# Mutations in a nanobody against SDH assembly factor 2

The target is SDH assembly factor 2 from Panagrolaimomorpha.

Target sequence: MIAMQLRGVVNLTTKLAGRTFSAAGTAGRNNIEEQRSRLLYQSKKRGILENDIIIGGFAEKTLPFLNQEQLDAYDRIINGGHMEWDLFYYVSGKKAAPKDLQDCSVFQIMVQYANEKKQ

Starting nanobody, numbered sequentially along the chain: QLQLVETGGGLVKPGGSLRLSCVVSGFRIRFTAMAWVRQAPGKELEWVSDINQLGGEIYYADSVKGRFTISTDNAKNTLYLQMSSLKPEDTAVYYCARLKSADTVEADYWGQGTQVTVSS

This is the structural model for those sequences.
Amino acid sequence: MIAMQLRGVVNLTTKLAGRTFSAAGTAGRNNIEEQRSRLLYQSKKRGILENDIIIGGFAEKTLPFLNQEQLDAYDRIINGGHMEWDLFYYVSGKKAAPKDLQDCSVFQIMVQYANEKKQ
Amino acid sequence: QLQLVETGGGLVKPGGSLRLSCVVSGFRIRFTAMAWVRQAPGKELEWVSDINQLGGEIYYADSVKGRFTISTDNAKNTLYLQMSSLKPEDTAVYYCARLKSADTVEADYWGQGTQVTVSS
Repeated sequence: MIAMQLRGVVNLTTKLAGRTFSAAGTAGRNNIEEQRSRLLYQSKKRGILENDIIIGGFAEKTLPFLNQEQLDAYDRIINGGHMEWDLFYYVSGKKAAPKDLQDCSVFQIMVQYANEKKQ
Repeated sequence: QLQLVETGGGLVKPGGSLRLSCVVSGFRIRFTAMAWVRQAPGKELEWVSDINQLGGEIYYADSVKGRFTISTDNAKNTLYLQMSSLKPEDTAVYYCARLKSADTVEADYWGQGTQVTVSS
């Protein structure tokens, strides 16, 4: 039943006790899923190929695992006033990022992702 | 090729300890949520614990809270489950799995499992 068919998509039947959460979570989950979908699309459609790859790739791998606060921060990073080439240079480490980005944990994760992709 | 390989299972007496390891290749666990799940003979899959390194969250099932500890070694791309104070009820095949998101217990990949047997 499980052995040869454990690869690919598998639905767990046991509900997580620690992830069964407050009544407020259902409405917030719909909004977060919509935000994730919008941000994924925007991340893959940056306007320069370098950012489609780095920012789009980051979004595909990580947006499902970011919490609401992190998604809001990511939203501000990719939809703020930064020029696309500046954003590329900040994330790739070719140019020093403004202090507010340097202090942002989501930006730090983006830099880590980009550094691991350089290999 | 994605691979998740569990090791460290075995036979242990009640009150004993084991450490399970899951060596991952094909993706970096630091950018995902990883879980341990188990299946006792004739029972449904039961979520045990998960860790989301990006969101900074760790959760445990009530049945193992205080006895089990999930952790990672990102340099080795390896997930661990330290099990202490083992009970006969912990007897199961233990699987490591990658979750689809932080908000669900759906897994898109999991390993072949490692047997843990707790008996006198």

Every structure and every effect on binding described here is a computed prediction, not a measurement.

## Variant 1: p.Leu54Val

The CDR2 mutation p.Leu54Val is computed to be favorable. Leucine lies against target Thr62, Phe65, Leu66 and Ile109, while the shorter valine keeps only Phe65 and Leu66, along with the backbone hydrogen bond to target Gln70. The binder also shifts, so a compact hydrophobic side chain may let the loop settle better, although the contacts alone do not explain the gain. This variant becomes the working design.

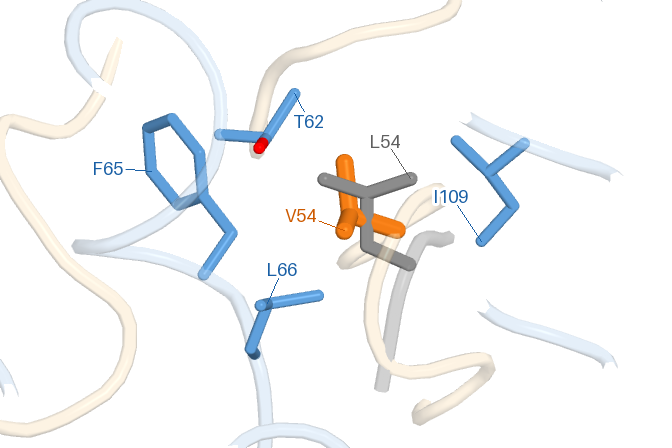
The p.Leu54Val site, with the old side chain in gray, the new one in orange, and target Thr62, Phe65, Leu66 and Ile109 in blue. Dashes in these pictures mark polar contacts in a single prediction; the discussion ignores those that don't recur across predictions.

## Variant 2: p.Asn52Phe

With p.Asn52Phe in CDR2, the nanobody is far less likely to bind, by the model. Asn52 forms a hydrogen bond to the backbone of target Phe65. A phenyl ring cannot make that bond and needs more room, and either difference could be responsible. The mutant cannot be placed reliably on the target, so its contacts are unknown. Asparagine stays.

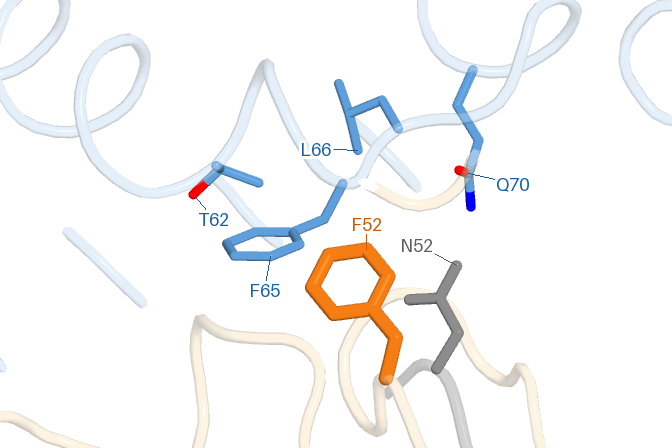
Mutation p.Asn52Phe with target Thr62, Phe65, Leu66 and Gln70.

## Variant 3: p.Asp50Tyr

Another CDR2 mutation, p.Asp50Tyr, is predicted to be harmless but no help. Asp50 pairs with target Arg19 in the starting complex, yet has no stable partner in the working design, and tyrosine finds none either. The binder moves, bringing its Tyr59 against target Phe21 without a net benefit. The mutation is not carried forward.

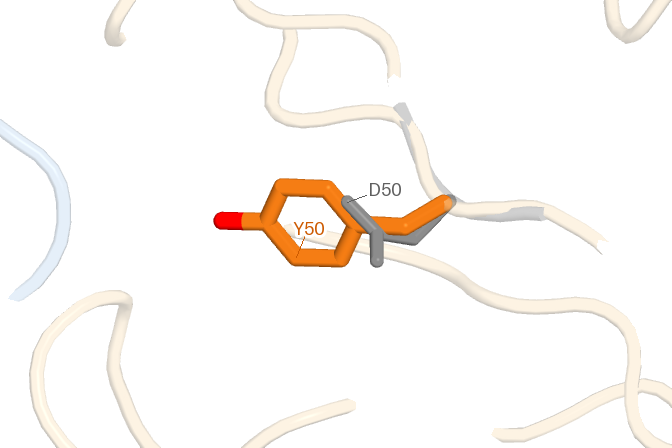
Mutation p.Asp50Tyr, with the old binder superimposed on the new pose and no target residue near enough to draw.

## Variant 4: p.Ser101Tyr + p.Val105Arg

The CDR3 pair p.Ser101Tyr + p.Val105Arg leaves predicted binding about the same. Tyrosine rests on target Pro64 just as serine does. Val105 touches target Leu12 and Leu16 and shares a main-chain hydrogen bond with Leu12. Arginine gives up Leu12, keeps Leu16 and reaches target Arg19, placing two positive charges close together. That looks costly, but the pair as a whole is tolerated. Neither mutation is kept.

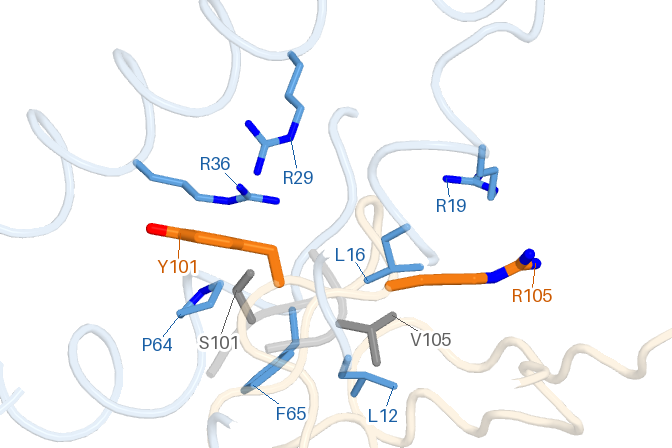
Mutations p.Ser101Tyr + p.Val105Arg among target residues including Leu12, Leu16, Arg19 and Pro64.

## Variant 5: p.Phe31Trp + p.Ala107Phe

Carrying p.Phe31Trp + p.Ala107Phe, the nanobody is predicted to bind more tightly. In CDR1, tryptophan preserves the contacts of phenylalanine with the helical target residues Thr62, Ile109, Gln112, Tyr113 and Glu116. It also hydrogen-bonds to Glu116, as its indole NH allows. In CDR3, Ala107 only grazes the target, whereas phenylalanine lies against target Val10.

The binder repositions, and its Arg28 loses a salt bridge to target Glu116. The new contacts presumably outweigh that loss, but neither mutation can be credited separately. Both enter the working design.

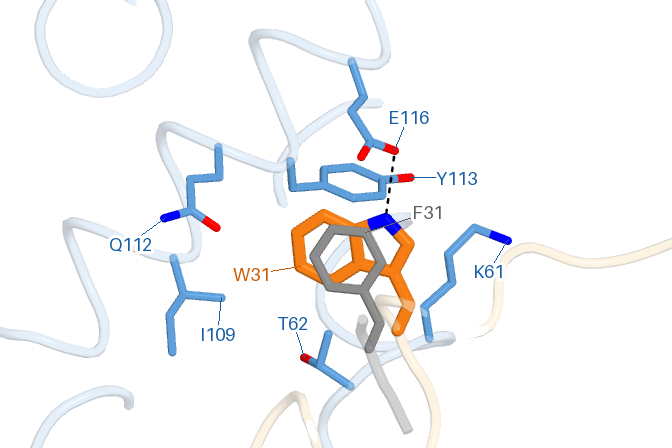
Mutation p.Phe31Trp with target Lys61, Thr62, Ile109, Gln112, Tyr113 and Glu116.

## Variant 6: p.Gly55Asn

In CDR2, p.Gly55Asn is predicted to be helpful. Glycine, lacking a side chain, merely skims target Phe65, Asn67 and Gln70. In the adjusted complex, asparagine hydrogen-bonds to the backbone of target Phe65 and leans on Asn67. A small amide seems well matched to this exposed stretch of main chain, and Asn55 joins the working design.

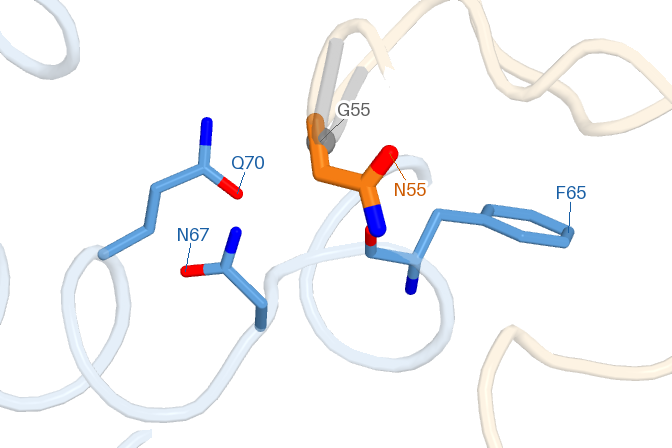
Mutation p.Gly55Asn beside target Phe65, Asn67 and Gln70.

## Variant 7: p.Asn55Tyr

At the same position, p.Asn55Tyr is computed to be strongly unfavorable. Tyrosine contacts target Asn67 and Gln70 and hydrogen-bonds to Asn67, but the bond to the Phe65 backbone disappears. As the binder moves, its Val105 gains target Lys15, while its Val54 loses both target Leu66 and the hydrogen bond to Gln70. The ring probably makes its own contacts at the expense of the loop's fit. Asn55 is retained.

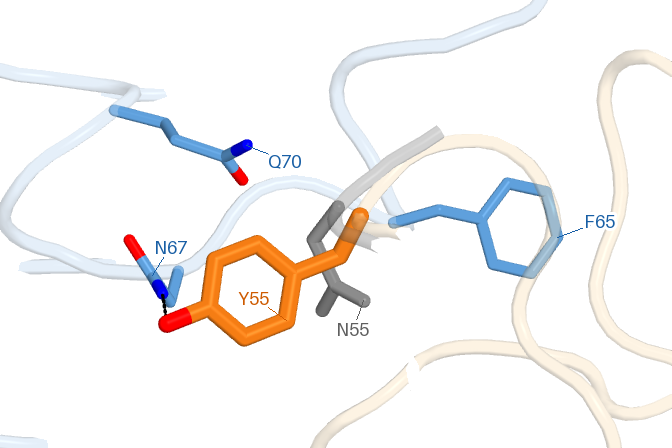
Mutation p.Asn55Tyr beside target Phe65, Asn67 and Gln70.

## Variant 8: p.Thr32Ser + p.Asp50Asn

Together, p.Thr32Ser + p.Asp50Asn are computed to be neutral. Position 32 in CDR1 only brushes target Phe65 with either side chain. Asp50 does form a salt bridge with target Arg19 in the current working design, and uncharged asparagine has no lasting contact in its place. This suggests that the bridge, which comes and goes between models, contributes little. The working design is unchanged.

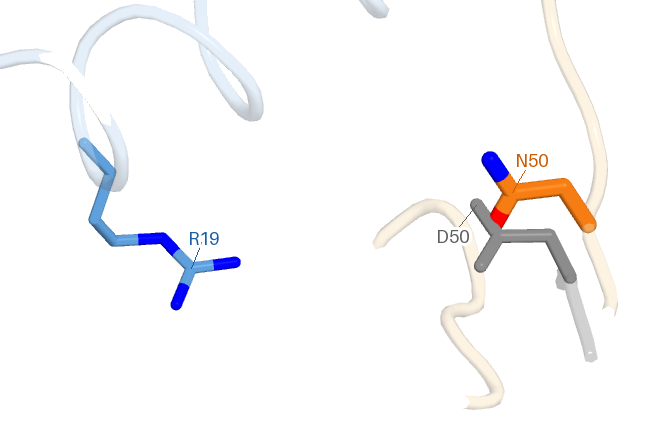
Mutation p.Asp50Asn with target Arg19.

## Variant 9: p.Asn52Leu + p.Leu99Gln

The variant p.Asn52Leu + p.Leu99Gln is predicted to bind much more weakly. Leucine is close to asparagine in size but lacks the amide that bonds to the target Phe65 backbone, and it ends up just grazing target Arg19. In CDR3, position 99 trades a marginal contact with target Phe65 for a hydrogen bond to Lys15.

The shifted binder also brings its Glu46, Trp47 and Thr104 to target Thr14, Gly18 and Lys15, respectively. Loss of the Asn52 bond would account for both this result and that of p.Asn52Phe, although Gln99 may share the blame. Both mutations are dropped.

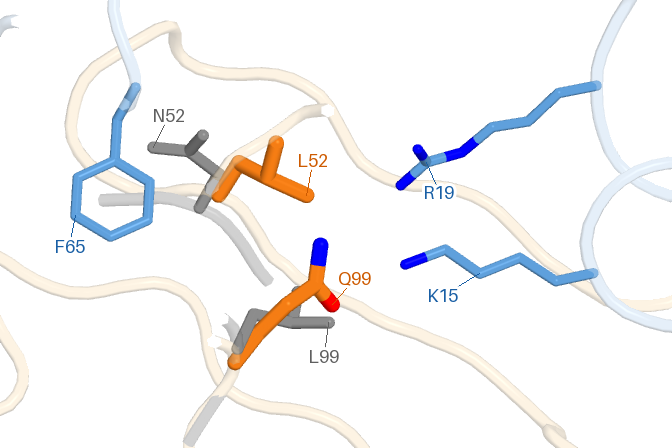
Mutations p.Asn52Leu + p.Leu99Gln with target Lys15, Arg19 and Phe65.

## Variant 10: p.Val105Glu

With p.Val105Glu, the nanobody is about as likely to bind as before, by the model. Glutamate keeps the contacts of valine with target Leu12 and Leu16, plausibly through its methylene groups. The complex adjusts and the backbone of binder Ala102 gains a hydrogen bond to target Arg19, with no overall advantage. Valine remains.

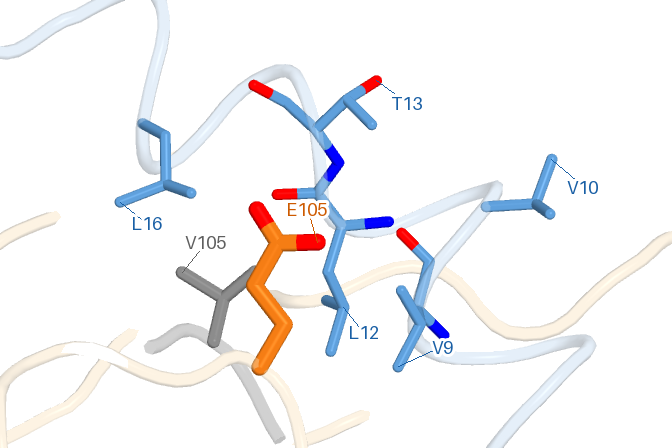
Mutation p.Val105Glu with target Val9, Val10, Leu12, Thr13 and Leu16.

## Variant 11: p.Trp31Ser + p.Ala33Phe

The CDR1 combination p.Trp31Ser + p.Ala33Phe is predicted to be very harmful. In the working design, Trp31 spans target Lys61, Thr62, Gln112, Tyr113 and Glu116, and Ala33 sits against target Phe65. No trustworthy placement emerges for the mutant. Serine would remove a broad aromatic surface and phenylalanine could crowd target Phe65, but this variant cannot separate the two effects. It is set aside.

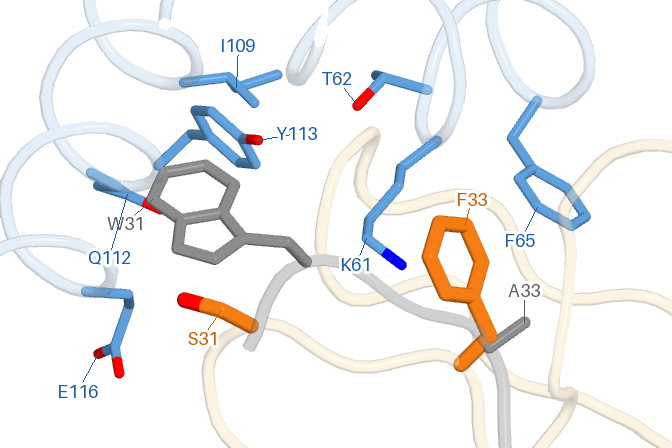
Mutations p.Trp31Ser + p.Ala33Phe among target residues including Thr62, Phe65, Tyr113 and Glu116.

## Variant 12: p.Val105Thr + p.Phe107Ile

Predicted binding hardly changes with p.Val105Thr + p.Phe107Ile. In the working design, both original residues touch target Leu12, and Val105 also meets Leu16. After a shift, threonine only skims target Leu12 and Lys15, and isoleucine has no consistent partner. This hydrophobic contact of CDR3 therefore appears dispensable. Val105 and Phe107 stay.

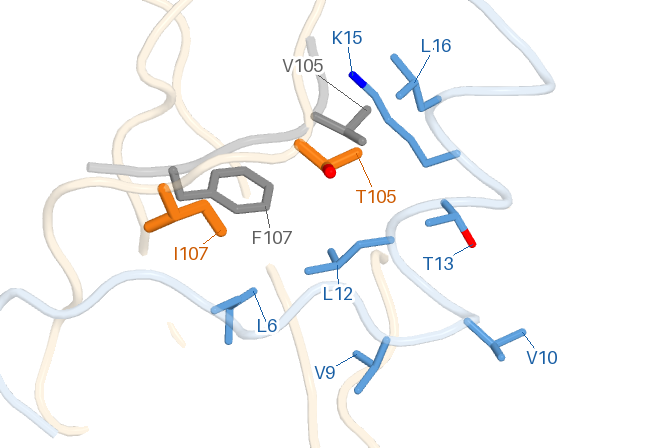
Mutations p.Val105Thr + p.Phe107Ile among target residues including Val10, Leu12, Lys15 and Leu16.

## Variant 13: p.Arg30Gln

The CDR1 mutation p.Arg30Gln is computed to be unfavorable. Arginine hydrogen-bonds to target Gln112, on the helix that binder Trp31 also contacts. With glutamine the binder shifts, the bond is lost, and only a glancing contact with target Glu116 is seen. The shorter, neutral side chain may lack the reach or charge that suits this spot, so Arg30 is kept.

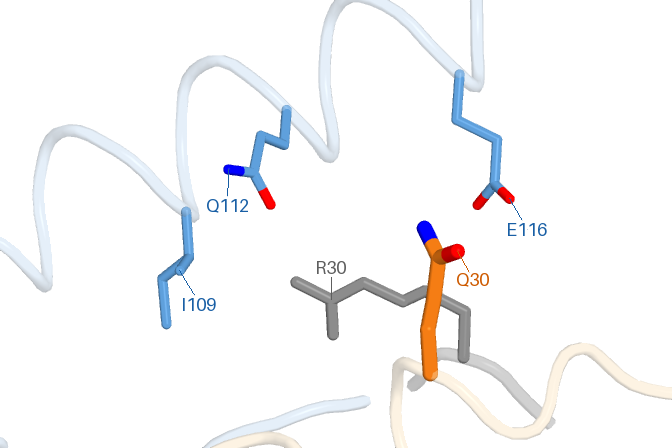
Mutation p.Arg30Gln with target Ile109, Gln112 and Glu116.

## Variant 14: p.Asp103Tyr

In CDR3, p.Asp103Tyr is predicted to be neutral. Aspartate has mixed surroundings, forming a salt bridge with target Arg36 while lying near the negative charge of target Glu33. Tyrosine removes both attraction and repulsion and, with the binder repositioned, lies against target Phe21, Ile32 and Arg36. The gains and losses may simply cancel. Aspartate stays in the working design.

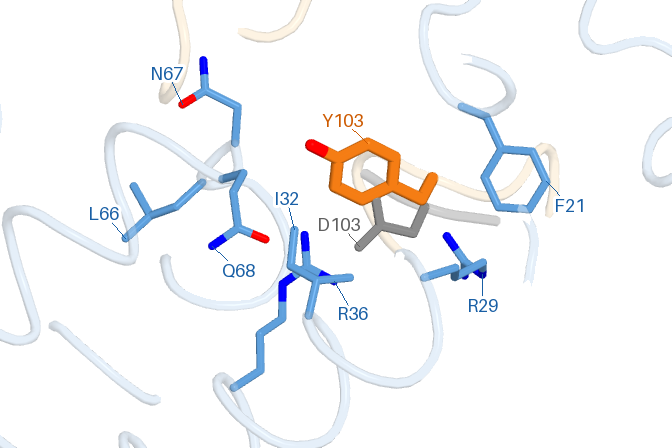
Mutation p.Asp103Tyr among target residues including Phe21, Arg29, Ile32 and Arg36.

## Variant 15: p.Lys100Asp

The charge reversal p.Lys100Asp makes no appreciable difference to computed binding. Although the binder shifts, both side chains remain at the fringe of target Pro64 and Phe65. With no charged target partner in contact, the sign of this CDR3 residue seems to matter little. The mutation is not adopted.

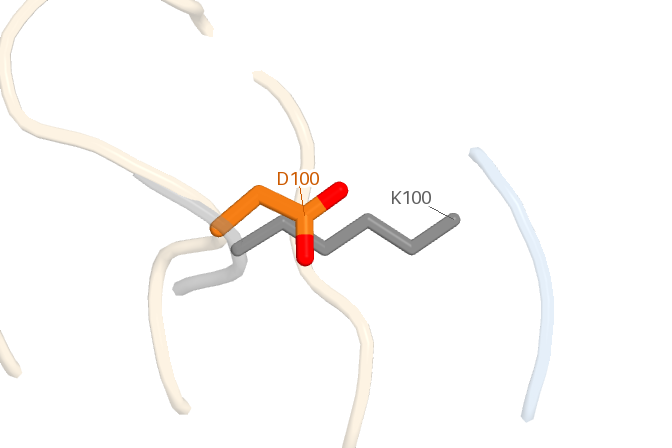
Mutation p.Lys100Asp, with no target residue near enough to draw.

## Variant 16: p.Ala33Trp

By the model, p.Ala33Trp makes the nanobody far less likely to bind. Tryptophan touches target Phe65 as alanine does, but the binder is displaced. Its Val54 loses the backbone hydrogen bond to target Gln70, its Asn55 leaves target Asn67, and its Ala102 leaves target Phe65. The large ring apparently acts as a wedge, disturbing both CDR2 and CDR3. Alanine is retained.

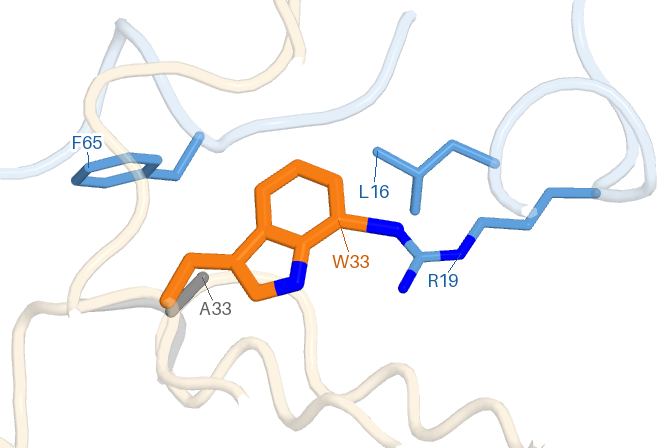
Mutation p.Ala33Trp with target Leu16, Arg19 and Phe65.

## Variant 17: p.Ala33Tyr

The p.Ala33Tyr variant is predicted to bind far more weakly than the working design. Tyrosine keeps the contact with target Phe65 and adds a hydrogen bond to target Arg19. Yet the binder moves again, and its Val54 and Asn55 lose the same contacts with target Gln70 and Asn67. The repeated pattern points to bulk as the likely problem, and Ala33 stays.

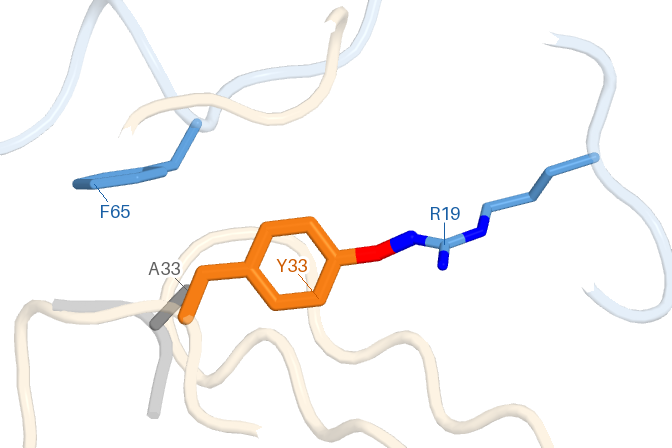
Mutation p.Ala33Tyr with target Arg19 and Phe65.

## Variant 18: p.Ser101Val

The mutation p.Ser101Val is predicted to be harmless, without being helpful. Valine, like serine, rests on target Pro64. A shift breaks the salt bridge between binder Asp103 and target Arg36 but engages the framework: binder Leu45 touches target Val10 and shares a main-chain hydrogen bond with Asn11, and binder Trp47 meets target Thr14. These changes may offset each other. Serine is kept.

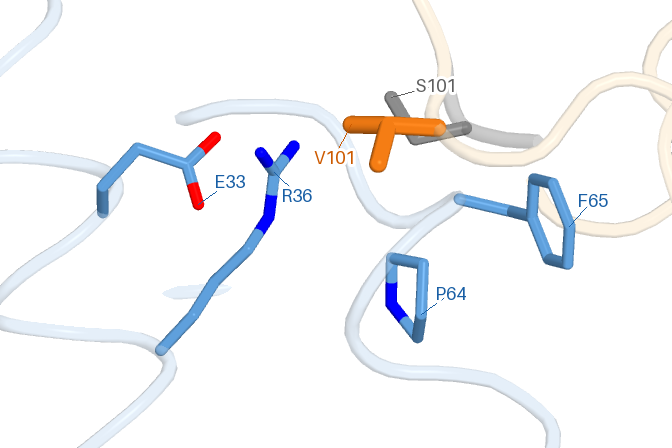
Mutation p.Ser101Val with target Glu33, Arg36, Pro64 and Phe65.

## The resulting design

The best design of the series carries p.Phe31Trp + p.Leu54Val + p.Gly55Asn + p.Ala107Phe. By the model it is far more likely to bind than the starting nanobody, though its interface is predicted with only moderate confidence.

Final sequence: QLQLVETGGGLVKPGGSLRLSCVVSGFRIRWTAMAWVRQAPGKELEWVSDINQVNGEIYYADSVKGRFTISTDNAKNTLYLQMSSLKPEDTAVYYCARLKSADTVEFDYWGQGTQVTVSS

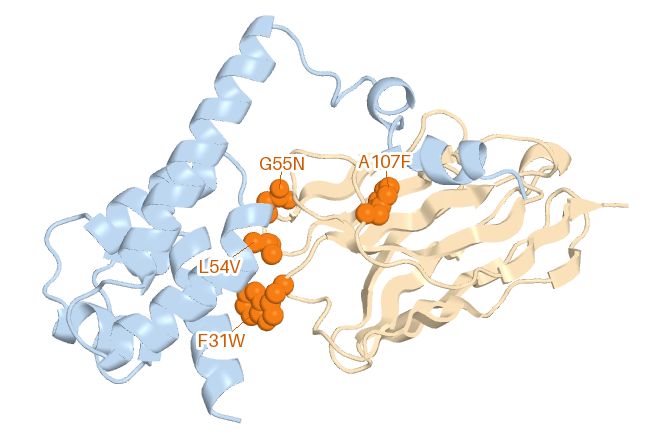
The whole final complex, with the target in pale blue, the binder in pale orange and the side chains that differ from the start as orange spheres.

## What the target wants from a binder

The predictions favor a close fit of small side chains around target Phe65. On the binder, this means alanine at 33, a compact hydrophobic valine at 54, and asparagines at 52 and 55 that hydrogen-bond to the target backbone. At the helix bearing target Gln112, Tyr113 and Glu116, they favor a long hydrogen-bond donor at binder position 30 and a large aromatic at 31, although the gain with Trp31 is seen only together with Phe107.

Binder positions 32, 50, 100, 101, 103, 105 and 107 accept the replacements tried with no clear predicted cost, even where a salt bridge is lost. The changes to avoid, by the model, are large rings at 33 or 55, hydrophobic replacements for Asn52, glutamine at 30 and probably a small residue at 31. A new contact is unlikely to help if it pulls CDR2 away from target Phe65, Asn67 and Gln70.